Mutating a nanobody against NrdH-redoxin

The target is NrdH-redoxin from Salinicoccus: MNKKVNVVVWEKQDCPYCEEVKRYLTDNGFEYRTVDISRHEALREVLLIKYGVDDVPVVEIGFGNRFDAVTEMGIPKLEKTIRHYRMSN

The starting nanobody, numbered sequentially along its chain: EVQLQASGGGFVQPGGSLRLSCAASGYTLSGDVMGWFRQAPGKEREFVSAIGAGNSTATYYADSVKGRFTISRDNSKNTVYLQMNSLRAEDTATYYCAPLNGELVWLILYDPDYWGQGTQVTVSS

Backbone model:
């Protein structure tokens, strides 16, 4: 069974760090989906309930319905988490 | 894959009450933050309520339903409920439930075919 890693970027409008995160993912060969909380402000509450944060970007990475989340600023933290999910894992 | 079944809808007069249920087969709901969404004809899908995972008491309600709707879960029945009181015409919609991870939230927002039927709530005199 070939498992495809699922990457979701929670983002908002006018967010340079969100763009930096997306560029990193593209450059490293990860497909991803986005959830734009600027159009769906109530979904910010999901981040609060689940991860204790109310701002973006938040990157969810996982297989199926099980995800790790990167909520801290910084590409090095994203890289550390996502390497668990690279194809050679 | 995950199969979620929302049920309990129906016709009700303004001021009435309904209790919706969200159950899963082959999937344990207690480990996830769970949410309710609704969609009226011609409108975008709206986030209505959420409840935290496990023993969490954290909840969220949209302003339009706060004070009237109560979300709860019964982990022994692998079920999440939405108690809807003081129903109004504007609550008329199809209601959907989902675990709130980013993939499923994305599907809720952007893939209308993913969710199947939902459960219809119609509030009219």
């Amino acid at each position: 069974m070939n498992k495809k890693v699922n990457v979701v970027v929670w983002e908002k409008q006018d967010c340079p760090y969100c763009e930096e995160v997306k560029r990193y993912l593209t450059d490293n060969g990860f497909e991803y989906r986005t959830v734009d909380i600027s159009r769906h402000e109530a979904l910010r509450e999901v981040l609060l309930i689940k991860y204790g944060v109310d701002d973006v970007p938040v990157v969810e990475i996982g297989f199926g319905n099980r995800f790790d989340a990167v909520t801290e600023m910084g590409i090095p933290k994203l890289e550390k988490t996502i390497r668990h999910y690279r194809m050679s894992n | 894959e995950v199969q979620l079944q929302a049920s309990g809808g129906g016709f009700v007069q303004p001021g009435g009450s309904l209790r919706l249920s969200c159950a899963a087969s082959g999937y344990t709901l207690s480990g996830d933050v769970m949410g309710w969404f609704r969609q009226a004809p011609g409108k975008e899908r709206e986030f209505v309520s959420a409840i935290g995972a496990g023993n969490s008491t954290a909840t969220y309600y949209a302003d339009s339903v706060k004070g009237r709707f109560t979300i709860s879960r019964d982990n022994s029945k692998n079920t999440v409920y939405l108690q809807m009181n003081s129903l109004r015409a504007e609550d008329t919609a199809t209601y959907y439930c989902a675990p709130l991870n980013g993939e499923l939230v994305w599907l809720i927002l952007y893939d209308p075919d993913y969710w199947g039927q939902g459960t219809q709530v119609t509030v009219s005199s």

Every structure and outcome here is computed, with effects inferred by comparing predicted interfaces, and nothing is measured.

Is G102W, in the binder's CDR3, likely to make it stickier toward the target?

Result: No, it is predicted to be less sticky. In the baseline, the best design so far, Gly102 hydrogen-bonds through its backbone to the target's Glu60. With tryptophan, the nanobody cannot be placed reliably. Glycine has no side chain, so this close approach may leave no room for one. Gly102 stays.

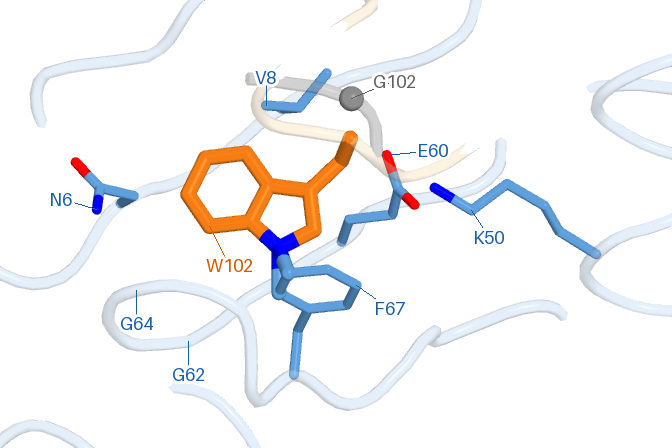
G102W near the target's Lys50, Glu60 and Phe67, with the old side chain gray, the new one orange and target residues blue. Only one of the repeated predictions is pictured each time, with dashes for its possible hydrogen bonds; the text goes by what most predictions agree on, which may be fewer bonds.

True or false: A58M, in CDR2, would cost the binder some predicted binding.

Result: False; modelled binding is retained. Ala58 rests against Ile49 on a target helix, and methionine reaches Leu48 as well. That extra nonpolar contact brings no clear benefit, so the baseline keeps alanine.

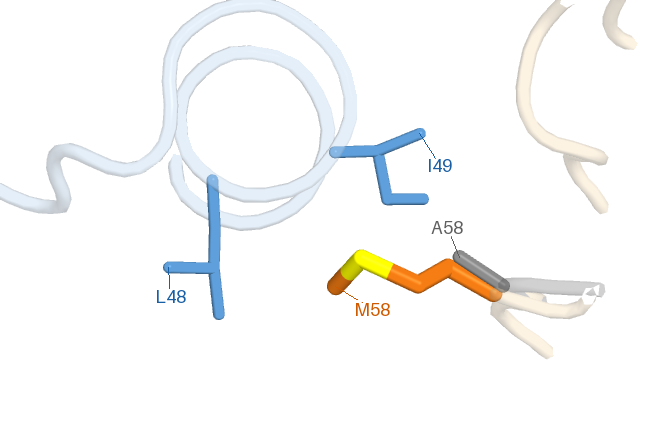
A58M beside the target's Leu48 and Ile49.

Suppose someone swapped in E103W, in CDR3. Would that be an upgrade for predicted binding?

Result: Yes, a predicted upgrade. Glu103 hydrogen-bonds to the target's Asn6 and forms a salt bridge with its Arg33. Tryptophan gives up those bonds and lies against Asn6, Val8, Arg33 and Phe67, all on target strands. Covering this partly nonpolar surface with a broad ring seems worth more than the polar pairings, for which water competes. Trp103 joins the baseline.

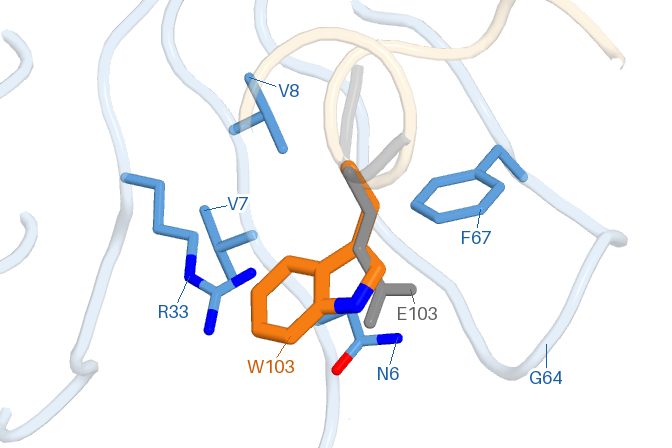
E103W among the target's Asn6, Val8, Arg33 and Phe67.

Statement: V33E, in CDR1, would impair modelled recognition of the target. True?

Result: Not true; predicted recognition stays steady. Val33 sits against the target's Ile49 and Lys50. Glutamate keeps both contacts and adds a salt bridge to Lys50, while the binder's Glu44 forms another with the target's Arg39. The cost of stripping water from charged groups may offset their attraction. The baseline is unchanged.

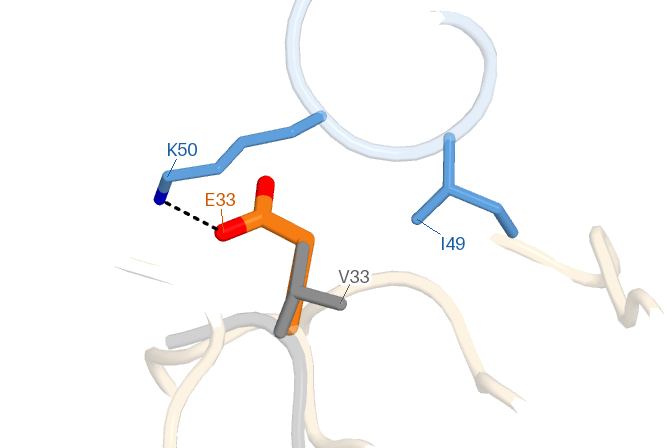
V33E next to the target's Ile49 and Lys50.

Is L104Q, in CDR3, likely to make the binder stickier?

Result: Yes, it is predicted to be stickier. Leu104 has no lasting contact with the target, and glutamine only grazes Asn65, in a target loop. A polar amide may suit this spot better than a greasy side chain with no target partner, though so faint a contact hardly explains the gain. Gln104 is carried forward.

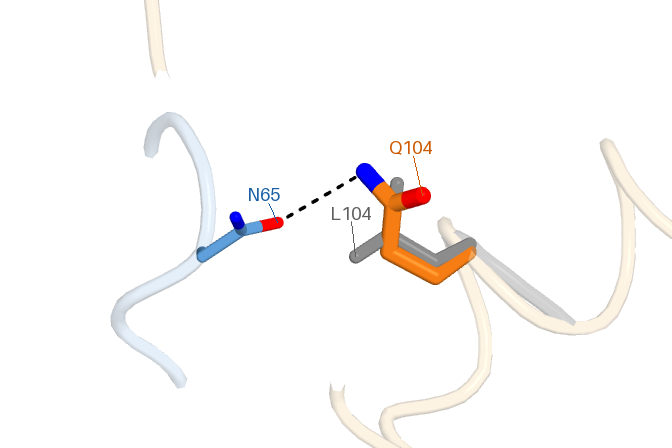
L104Q near the target's Asn65.

True or false: V33E, now made in the baseline carrying Gln104, would cost some predicted binding.

Result: False; the variant gains predicted binding. As before, glutamate preserves valine's contacts with the target's Ile49 and Lys50 and pairs with the lysine's positive charge. Elsewhere, the binder's Tyr27 stops resting on the target's Asn65. The same salt bridge formed when this mutation was neutral, so the contacts do not explain the difference. A mutation's value may depend on its background, here L104Q. Glu33 enters the baseline.

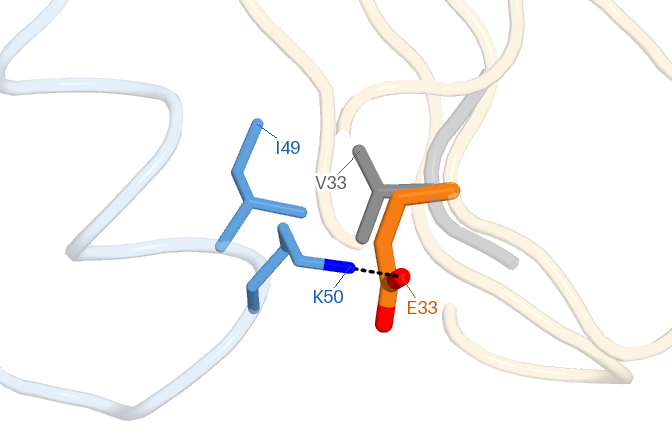
V33E in the Gln104 background, with the target's Ile49 and Lys50.

Suppose someone swapped in I51Y, in CDR2. Would predicted binding get an upgrade?

Result: No, the prediction is more of a wash. Neither isoleucine nor tyrosine stays in touch with the target, so the aromatic ring presumably has nothing to offer it from here. Ile51 remains.

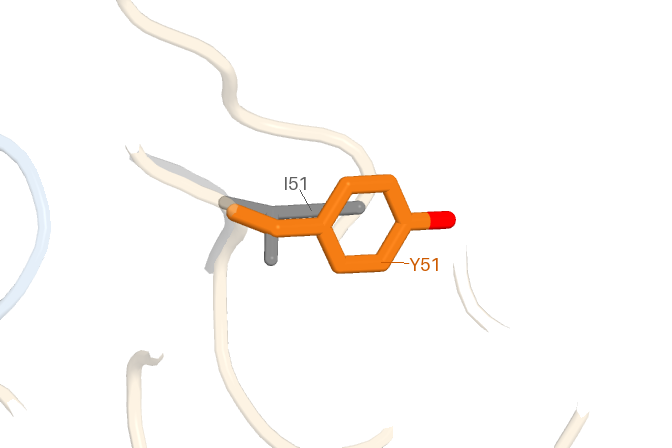
I51Y, with no target residue close enough to be drawn.

Statement: V105I, in CDR3, would impair modelled recognition. True?

Result: Not true; recognition is predicted to improve. Val105 nestles against the target's Trp10, Val35 and Leu43, a hydrophobic patch where strands meet a helix. Isoleucine keeps these partners and also reaches Val46, probably filling the space better with the same branched, nonpolar chemistry. The binder's Tyr27 also returns to the target's Asn65, and its Tyr110 gains a hydrogen bond to the target's His40, either of which may contribute. The baseline takes Ile105.

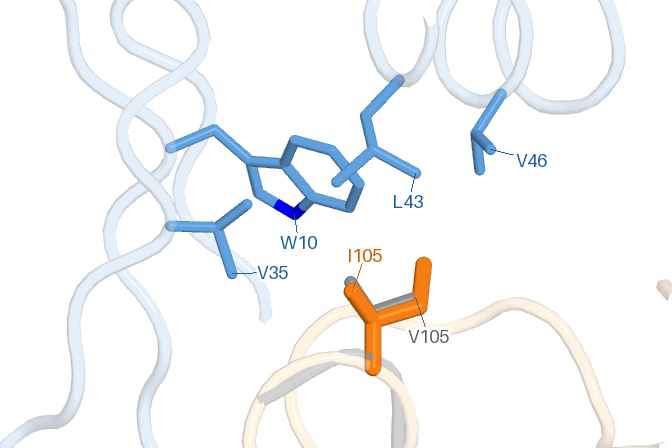
V105I with the target's Trp10, Val35, Leu43 and Val46.

Is A58K, in CDR2, likely to make the binder stickier?

Result: No, predicted stickiness is about the same. Lysine leans on the target's Ile49 as alanine does, presumably with its hydrocarbon stem, and its charge finds no target partner. Alanine is kept.

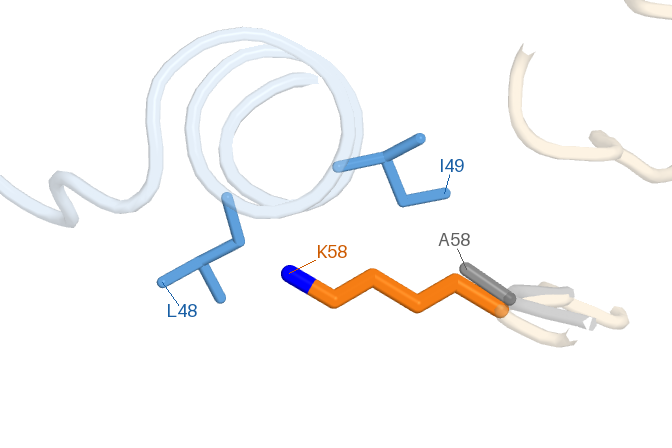
A58K beside the target's Leu48 and Ile49.

True or false: N101Q, in CDR3, would cost the binder some predicted binding.

Result: True, and the predicted loss is large. In the current baseline, Asn101 hydrogen-bonds to the target's Asn65 and lies against its Phe67. Glutamine keeps the Phe67 contact but loses the bond. The binder's Tyr27 also parts from the target's Asn65, and its Glu33 from Ile49. The amide is the same but sits one carbon farther out, which suggests that exact reach matters. Asn101 stays.

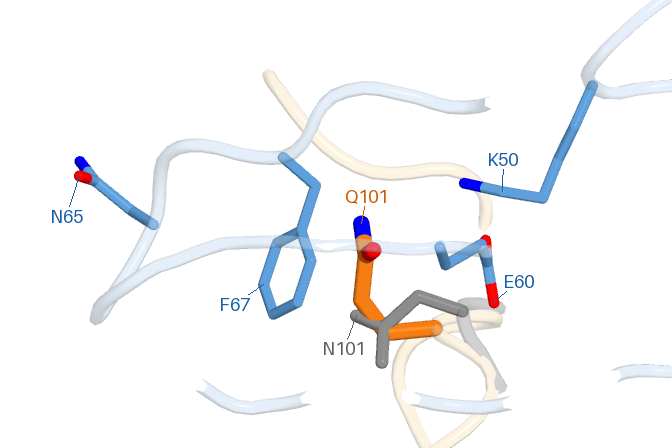
N101Q near the target's Lys50, Glu60, Asn65 and Phe67.

Suppose someone swapped in Y27R, in CDR1. Would that upgrade predicted binding?

Result: No, it comes out as a wash in the prediction. Arginine takes over tyrosine's contact with the target's Asn65 but brings a positive charge near the target's Arg66. Any repulsion seems too mild to matter, and the baseline retains Tyr27.

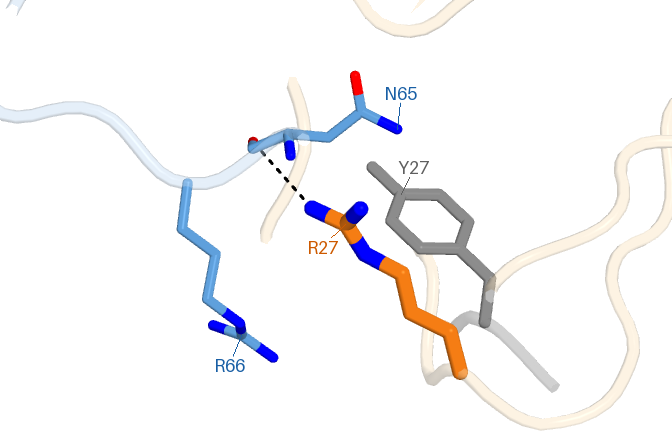
Y27R by the target's Asn65 and Arg66.

Statement: A58L, in CDR2, would impair modelled recognition. True?

Result: Not true; predicted recognition holds steady. Leucine touches the target's Ile49, just as alanine does. With methionine and lysine also neutral, position 58 looks like a tolerant edge of the interface where size and charge matter little. Ala58 remains.

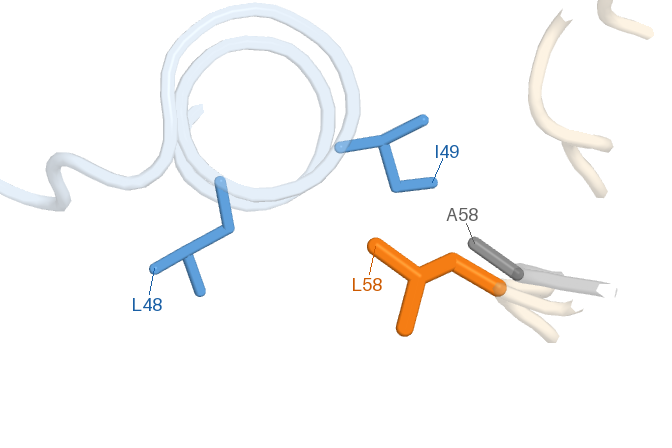
A58L alongside the target's Leu48 and Ile49.

Is L107M, in CDR3, likely to make the binder stickier?

Result: No, predicted binding is essentially unchanged. Leu107 rests on the target's Arg33, which methionine only brushes. Loosening the contact costs nothing evident, so it probably carries little weight. The baseline keeps leucine.

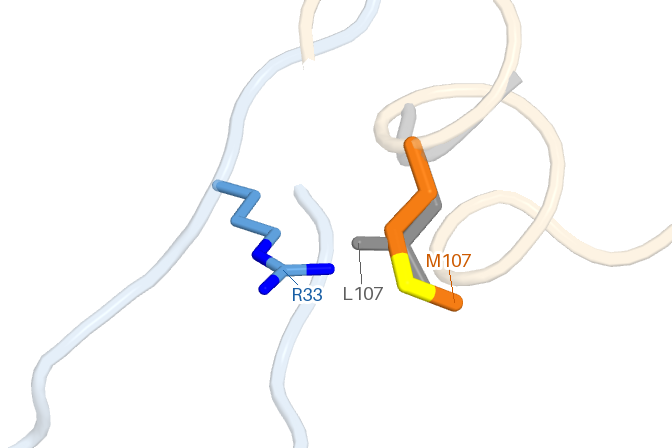
L107M near the target's Arg33.

True or false: Y110P, in CDR3, would cost the binder some predicted binding.

Result: True; predicted binding falls sharply. Tyr110 hydrogen-bonds to His40 in a target loop, and the proline variant has no trustworthy placement on the target. Proline removes the ring and hydroxyl and also constrains the backbone. Since earlier baselines managed without the His40 bond, a distorted CDR3 may be the larger problem. Tyr110 is retained.

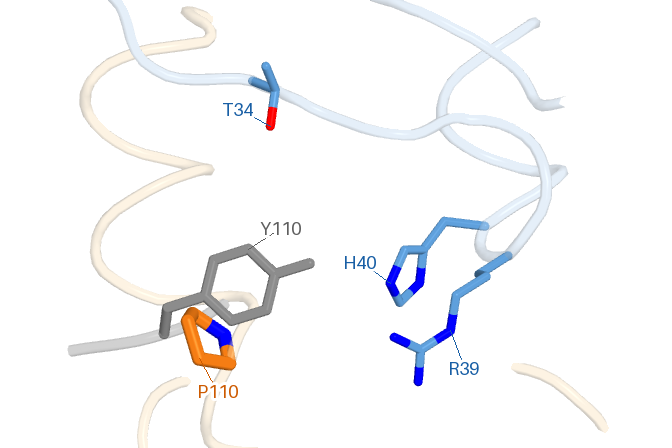
Y110P near the target's Thr34, Arg39 and His40.

Suppose someone swapped in L100Y, in CDR3. Would that be an upgrade for predicted binding?

Result: No, it is a large predicted downgrade. Leu100 presses against the target's Val46 while its backbone hydrogen-bonds to Lys50 on the same helix. With tyrosine, the complex is too uncertain for contacts to be read. A longer, rigid ring with a polar tip may not fit where leucine does. Leu100 stays.

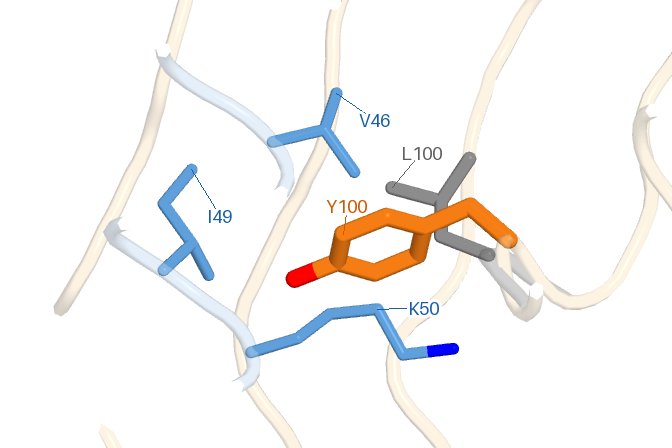
L100Y beside the target's Val46, Ile49 and Lys50.

Statement: N101L, in CDR3, would impair modelled recognition. True?

Result: True, recognition is predicted to be badly impaired. Leucine touches asparagine's target partners, Asn65 and Phe67, but cannot make its side-chain hydrogen bond to Asn65. The binder's Ala58 also loses touch with the target's Ile49. Glutamine offers similar chemistry and leucine a similar shape, yet both lose the bond, so this position appears to need asparagine's combination of the two. The baseline keeps it.

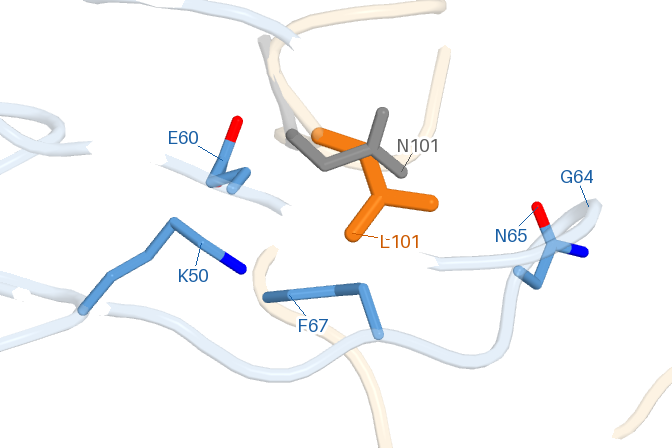
N101L among the target's Lys50, Glu60, Asn65 and Phe67.

Is G102L, in CDR3, likely to make the binder stickier?

Result: No, it is predicted to be far less sticky. Glycine's backbone bond to the target's Glu60 disappears, leucine merely skims Gly64, Asn65 and Phe67, and the nanobody shifts position. The binder's Tyr60 and Leu100 pick up the target's Ile49, and its Leu109 picks up Leu43. However, its Tyr27 leaves the target's Asn65, and its Glu33 loses both packing and salt bridge with Lys50. The added side chain seems to push the binder out of its seat. Glycine stays.

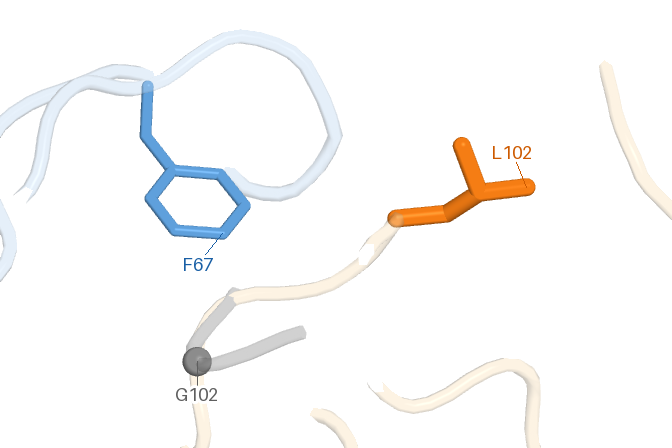
G102L near the target's Phe67, with the old binder laid onto the new pose.

True or false: G102Q, in CDR3, would cost the binder some predicted binding.

Result: True, a great deal of predicted binding is lost. Glutamine could in principle hydrogen-bond to the target's Glu60, as glycine's backbone does, but no dependable arrangement of the complex emerges. Aromatic, aliphatic and polar replacements all fare worse, pointing to a need for glycine's small size or backbone freedom. The baseline stands.

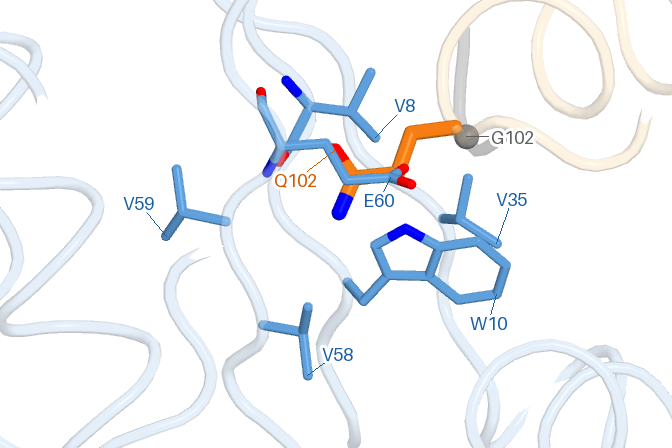
G102Q laid onto the earlier design's pose, near the target's Val8, Trp10, Val58 and Glu60.

The best design overall carries V33E, E103W, L104Q and V105I. It is predicted to bind far better than the start, with a confidently modelled interface in which Gln104 now hydrogen-bonds to the target's Asn65.

Its sequence is: EVQLQASGGGFVQPGGSLRLSCAASGYTLSGDEMGWFRQAPGKEREFVSAIGAGNSTATYYADSVKGRFTISRDNSKNTVYLQMNSLRAEDTATYYCAPLNGWQIWLILYDPDYWGQGTQVTVSS

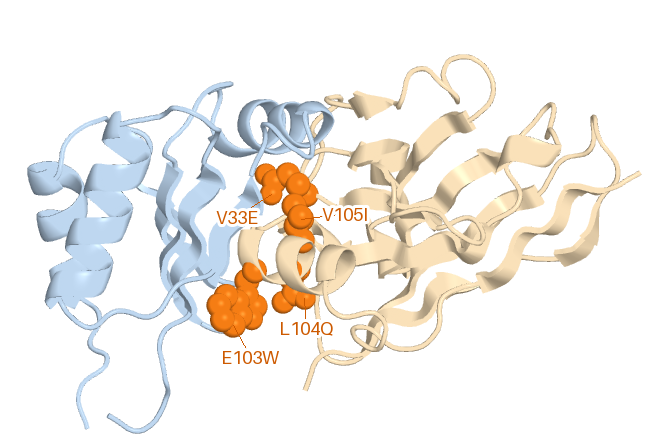
The whole final complex, with the target pale blue, the binder pale orange and side chains that differ from the start as orange spheres.

What does this target want from a binder? The predictions favor a closely fitted CDR3 that covers nonpolar surface. That means a broad aromatic at binder position 103, over the target's Val8, Arg33 and Phe67, and isoleucine at 105, against its Trp10, Val35, Leu43 and Val46. They favor keeping the binder's Leu100 against the target helix, Asn101 bonded to Asn65, Gly102 close to Glu60 and Tyr110 by His40. Glutamine suits binder position 104, and with it in place an acidic residue at 33 helps, opposite the target's Lys50. The framework's Phe37, Phe47 and Tyr60 also lie against the helix, though no variant tests them.

The changes tried at binder positions 27, 51, 58 and 107 make little predicted difference. What the predictions disfavor is a side chain at 102, a bulky ring at 100, proline at 110, and a longer or nonpolar substitute for Asn101.